Interviewer: What is the target?

Designer: A TlpA family protein disulfide reductase from Croceimicrobium, possibly just one domain of it.

Interviewer: Our starting minibinder has 75 residues. Here are the sequences.

Target: MKYSFYLFAFICFTSQSFAQSNTREAPEYPWLNQKFPVDQFINFEGDSSLLFQSDTIYMLSFWYSSCPPCLAEIPALNKLKEDFKGQKIRFLAITFDSQEEWSQFLILQPFDFEHFQMDRNFINQYRLAFGYPSNLILDANGIVRYQKSGGHTDPEKAWEIYDLMKEEINKVLSER

Starting binder: MLTKEELVELILEYFRLVAEQNGGIDENYLDKLRPYWSNLSDELIEERYEIVLEIGASTIEGLEERFDEVLEERQ

Modelled complex:
Amino acid sequence: MKYSFYLFAFICFTSQSFAQSNTREAPEYPWLNQKFPVDQFINFEGDSSLLFQSDTIYMLSFWYSSCPPCLAEIPALNKLKEDFKGQKIRFLAITFDSQEEWSQFLILQPFDFEHFQMDRNFINQYRLAFGYPSNLILDANGIVRYQKSGGHTDPEKAWEIYDLMKEEINKVLSER
Amino acid sequence: MLTKEELVELILEYFRLVAEQNGGIDENYLDKLRPYWSNLSDELIEERYEIVLEIGASTIEGLEERFDEVLEERQ
């Protein structure tokens, strides 16, 4: 009469509830679905740009010039910005590289985003980047709607960032 | 004390090591990047090497041994 056989818990592996003193382990990206904690960015000329003042949405890319997968993504990121030209989105690139490094690197590899400098210790302290590259989509109120850490050094695979970000950008644009 | 030329070659080797986990890297692309680091000031290239070493030593087993091999091969 009896089923001694239970459905076992094909309940997902509950994403992270395995024991241990794990509440202090490597955290998830802390700003996903929350307001990004920085709304003012400083470009390499020292000019301030204040965000979240209109219905514009944002893509942020945290990178540096000695980061192999960051560099591999640049052609795809340039195409992404080109394909969204004229739409209510801004594409911001943030690096801790010095102005000398940044300006010399852009001669070799155009990177068509708006460019900002941010101190590496500040980025780390507030966990704004979660490894490099870090690519984020923020809505017009500064809520982080999508985050991706890391990337590929293979030029063909690096183009995955284009499809991922295009999909997420379109979702956020459609909700404006 | 490493020369600028040695620091540049170690950064390029770091790129190769990272790429080995991802199917390799085009040497022509690395040759395009070489002038970028070669043209940085001595202070900057040293600072960038230190960051590469910090990140690479924590993510690539045997990084420093490979760097030593690269330096010996250039002797």

Where is the site?

Designer: It spans the target's Tyr64 to Leu71, an acidic stretch around Asp97, Glu100 and Glu101, and nearby Phe96, Gln104, Phe105 and Arg120. Every structure and binding verdict here is computed, not measured. Each trial is compared with the reference, the best design so far.

Interviewer: What do the binder changes V18R, Y36S, L40N and V52S do?

Designer: They are predicted to be very harmful, leaving no reliable binding pose. In the reference, Val18 touches the target's Pro68 and Leu40 its Glu101, while Tyr36 hydrogen-bonds to its Ser65 and lies against Phe105. Losing so much nonpolar surface may be the cause.

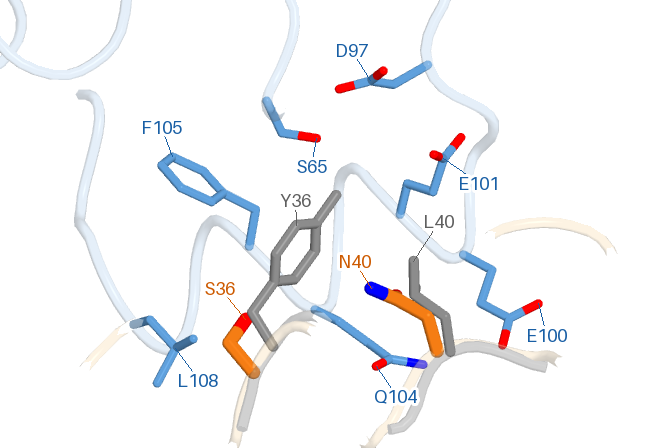
Y36S and L40N overlaid on the reference pose near Ser65, Glu101 and Phe105, with old side chains gray, new ones orange and target residues blue. Each close-up shows one of several predicted models, with close polar atoms joined by dashes; the text follows the consensus of the predictions, so the two can differ.

Interviewer: And L33E, L40V, R48Y and I55T?

Designer: The set is predicted to be severely harmful, with no dependable pose. It removes Arg48's salt bridges to the target's Asp97 and Glu101, and puts a charge where Leu33 meets the target's greasy Leu71. Either could matter.

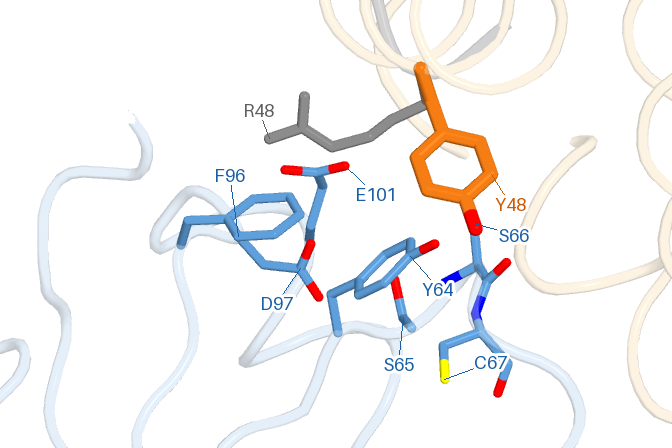
R48Y overlaid on the reference pose near the target's Asp97 and Glu101.

Interviewer: What about V18Q with L44K?

Designer: That pair is predicted to be harmful. Gln18 keeps the contact with the target's Pro68, but Lys44 only grazes the Glu100 and Glu101 that Leu44 rested against. Opposite charges apparently don't guarantee a useful pairing.

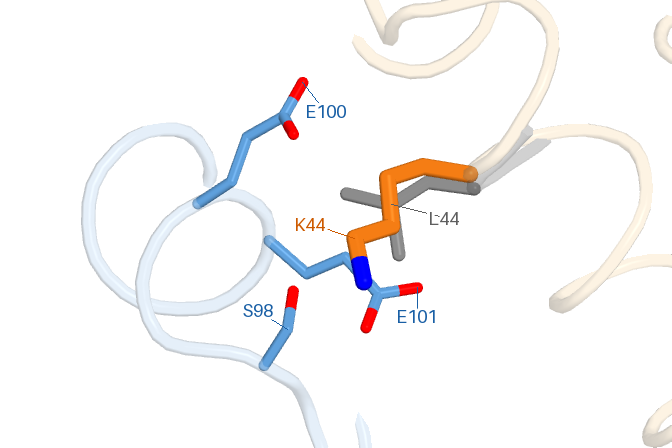
L44K beside the target's Ser98, Glu100 and Glu101.

Interviewer: How do W37G, S41R, L44Y and R48K fare?

Designer: They are predicted to be very harmful, and the pose becomes uncertain. Trp37 hydrogen-bonds to the target's Ser66 in the reference. Glycine cannot replace that side chain and may loosen the binder's second helix, though the blame could lie elsewhere.

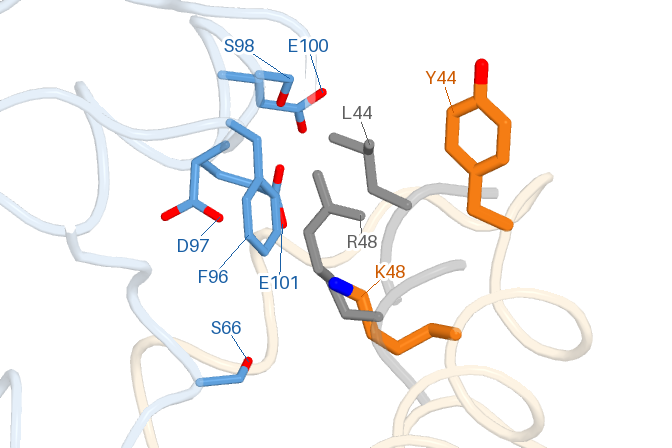
R48K and L44Y overlaid on the reference pose near the target's Asp97, Glu100 and Glu101.

Interviewer: And V52Y with I55Q?

Designer: Together they are predicted to be strongly harmful, with no trustworthy pose. Tyrosine may crowd the spot where Val52 skims the target's Ser66, and glutamine may cover its Tyr64 less well than Ile55 does.

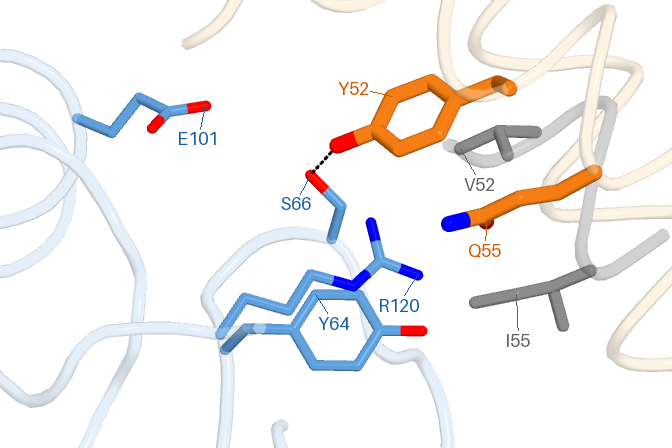
V52Y and I55Q near the target's Tyr64 and Ser66.

Interviewer: What follows from Y29W and L44Y?

Designer: The pair is predicted to be very harmful, and no convincing complex forms. Both add bulk, Trp29 near the target's Leu71 and Tyr44 by its Glu100 and Glu101, so crowding is plausible.

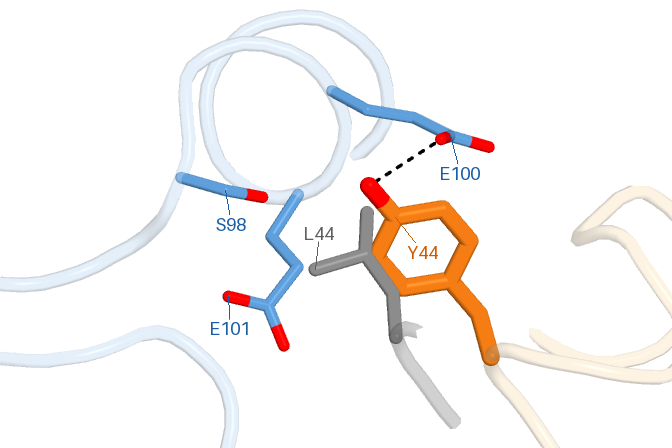
L44Y near the target's Ser98, Glu100 and Glu101.

Interviewer: How about F15N, K32Y, L33I and N39L?

Designer: This combination is predicted to be severely harmful, without a credible pose. Phe15, in the first helix, covers the target's Ser66, Pro68 and Leu71. Small, polar asparagine seems a poor substitute, but it isn't tested alone.

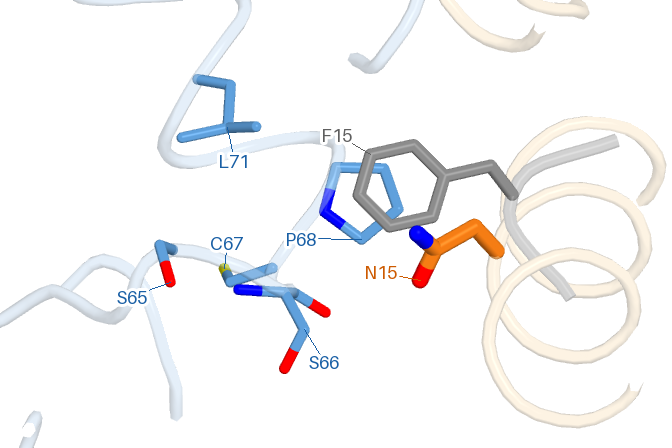
F15N near the target's Ser66, Pro68 and Leu71.

Interviewer: And Y14F with L44W?

Designer: They are predicted to be very harmful, with the placement unresolved. Phe14 retains the ring that meets the target's Pro68, so I suspect the bulky Trp44. Every aromatic tried there accompanies a lost pose, though always with other changes.

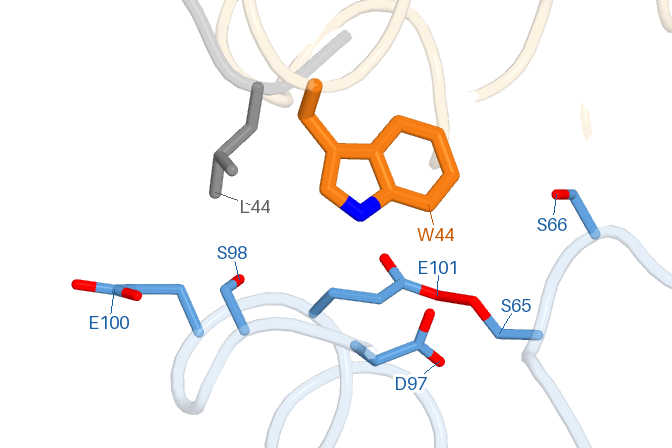
L44W near the target's Ser98, Glu100 and Glu101.

Interviewer: What does Y36H do?

Designer: It is predicted to be very helpful, and this design becomes the reference. His36 keeps tyrosine's hydrogen bond to the target's Ser65 and its contacts with Glu101 and Phe105, adding a backbone-mediated hydrogen bond with Gln104. The binder's Leu44 now reaches the target's Ser98, and Arg48 its Ser66. The smaller ring may let the surfaces settle together.

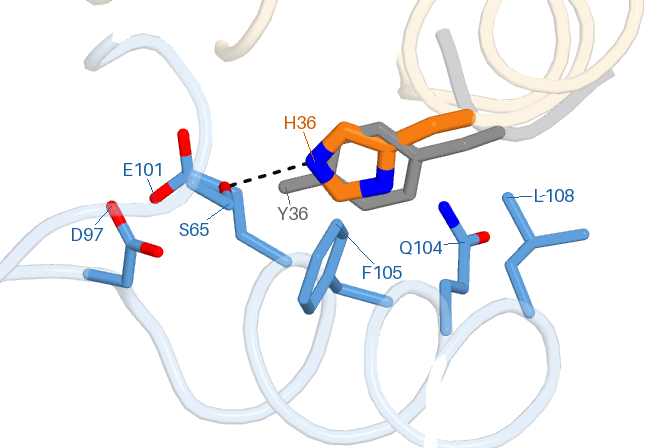
Y36H among the target's Ser65, Glu101, Gln104 and Phe105.

Interviewer: And E47R?

Designer: That change is predicted to be harmful. Glu47 has no steady target contact, and Arg47 merely brushes Phe96, Ser98 and Glu101. The binder's Asn22 gains hydrogen bonds with the target's Thr153, but His36 loses those with Ser65 and Gln104, apparently a poor trade.

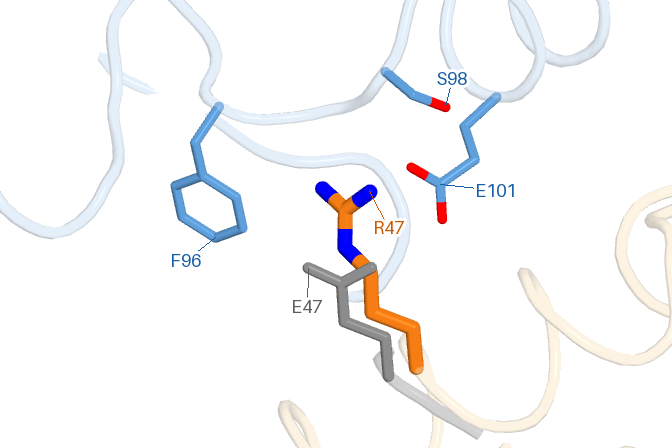
E47R near the target's Phe96, Ser98 and Glu101.

Interviewer: What about R48Q?

Designer: On its own it is predicted to be very harmful. Salt bridges to the target's Asp97 and Glu101 give way to neutral hydrogen bonds, and the Phe96 contact goes. The binder's Ser41 also loses its backbone bond with the target's Glu100. This arrangement seems to rely on arginine's charge and reach.

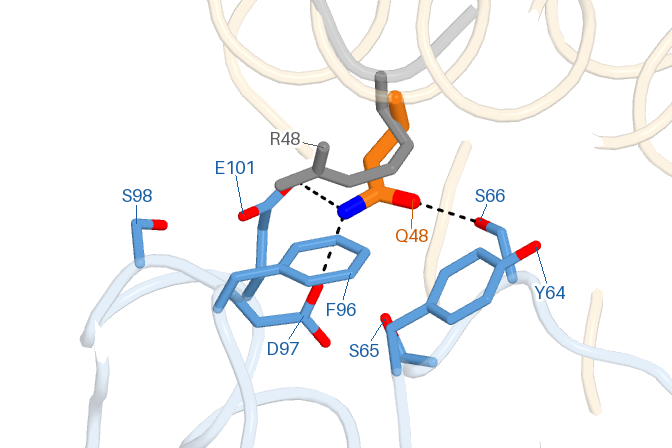
R48Q near the target's Ser66, Asp97 and Glu101.

Interviewer: And I51T with T59I?

Designer: The pair is predicted to be helpful and is carried forward. Thr51 still meets the target's Phe96 and Arg120, residue 59 makes no steady contact either way, and Ile55 newly reaches Arg120. A smaller neighbor may give Ile55 room, but neither change is isolated.

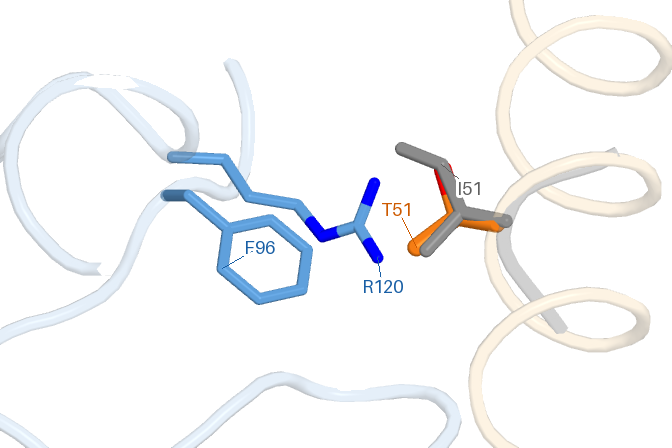
I51T beside the target's Phe96 and Arg120.

Interviewer: How do H36Y, L44A, R48Q and S58N fare?

Designer: They are predicted to be helpful, giving a new reference with a shifted pose. Tyr36 keeps the bond to the target's Ser65 and adds one to Glu101's backbone. Gln48 trades salt bridges for hydrogen bonds to Ser65 and Glu101. Ala44 retains only Glu100, and Asn58 stays off the target. The binder's Ser41 gains a bond to Glu100 and Tyr29 reaches the target's Pro155, while Trp37 leaves Ser66.

Interviewer: Why would R48Q behave differently here?

Designer: Perhaps the small Ala44 permits a position that suits glutamine and tyrosine. Only the combination can take credit.

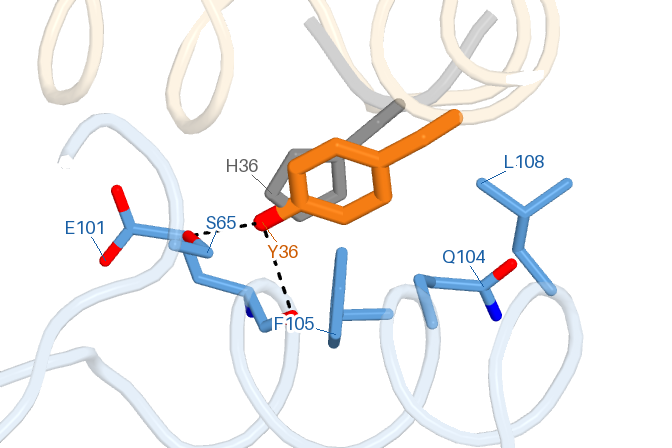
H36Y among the target's Ser65, Glu101, Gln104 and Phe105.

Interviewer: What about Y14N, A19N, Q48H and V52N?

Designer: The set is predicted to be very harmful. Asn19 gains hydrogen bonds to the target's Thr153 and Asp154, and His48 and Asn52 to its Ser66. However, Asn14 nearly loses Pro68, Ser41's added bond to Glu100 goes, and Ala44 leaves that residue. Extra polar contacts apparently don't compensate.

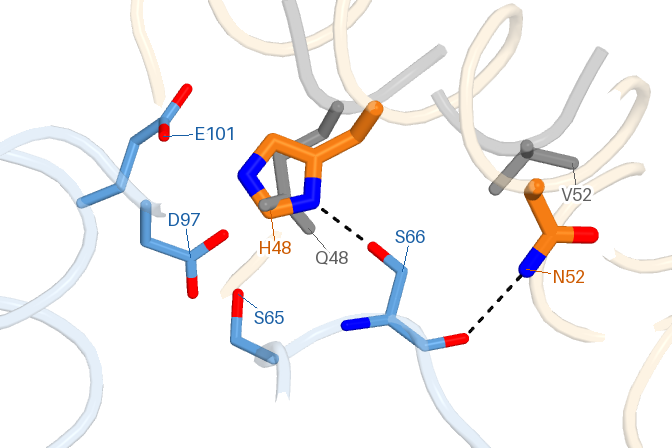
Q48H and V52N near the target's Ser65, Ser66 and Glu101.

Interviewer: And A19L, L33F, Y36R and E54K?

Designer: They are predicted to be severely harmful, leaving the pose in doubt. Arg36 removes the ring beside the target's Phe105, and Lys54 replaces a salt bridge to its Arg120 with likely repulsion. Their shares can't be separated.

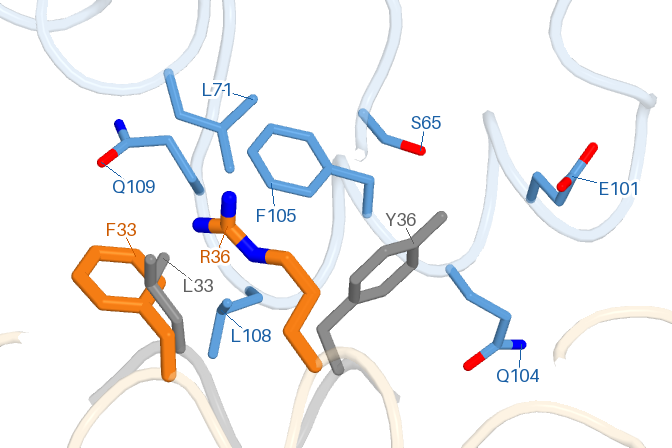
Y36R and L33F overlaid on the reference pose near the target's Ser65, Leu71 and Phe105.

Interviewer: What does L40M do?

Designer: It is predicted to be harmless but no real gain, so the reference stays. Leu40 rests on the target's Gln104, which Met40 only skims. Tyr36 loses Ser65 but gains Leu71 and Leu108, and takes over Leu71 from Leu33. These shifts may roughly cancel.

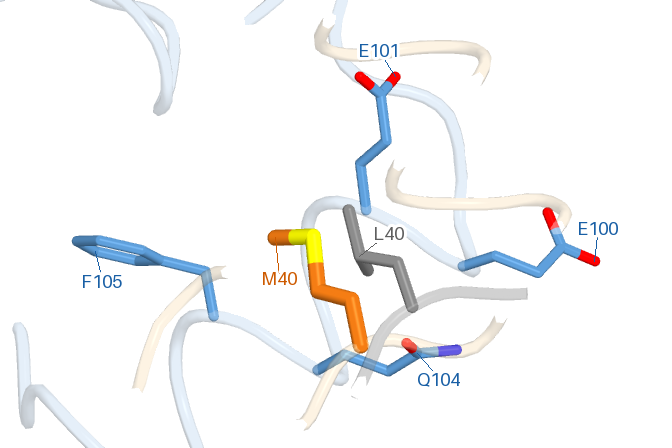
L40M near the target's Glu101, Gln104 and Phe105.

Interviewer: Which design is best overall?

Designer: The one differing from the start by L44A, R48Q, I51T, S58N and T59I. It is predicted to bind far better, with a confidently modelled interface: MLTKEELVELILEYFRLVAEQNGGIDENYLDKLRPYWSNLSDEAIEEQYETVLEIGANIIEGLEERFDEVLEERQ

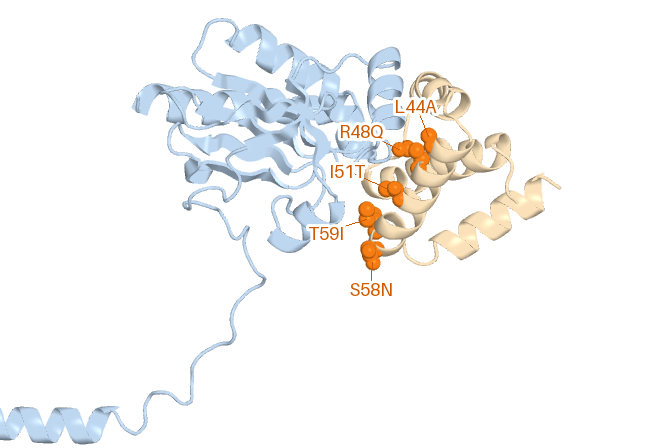
The final complex, with the target pale blue, the binder pale orange and side chains that differ from the start as orange spheres.

Interviewer: So what does this target want from a binder?

Designer: The predictions favor nonpolar cover for its Pro68 and Leu71, from binder Tyr14, Phe15, Val18 and Leu33. Position 36 suits a hydrogen-bonding ring, histidine or tyrosine depending on context, between the target's Ser65 and Phe105. The acidic stretch takes Ser41 and a hydrogen-bond donor at 48: arginine alongside Leu44, or glutamine in the shifted pose with Ala44. Binder Thr51 and Ile55 cover the target's Tyr64 and Phe96, while Glu54 pairs with its Arg120.

They disfavor adding positive charge merely because acids are nearby. From combined changes, they also caution against aromatics at 44 and against swapping nonpolar contacts for polar ones wholesale.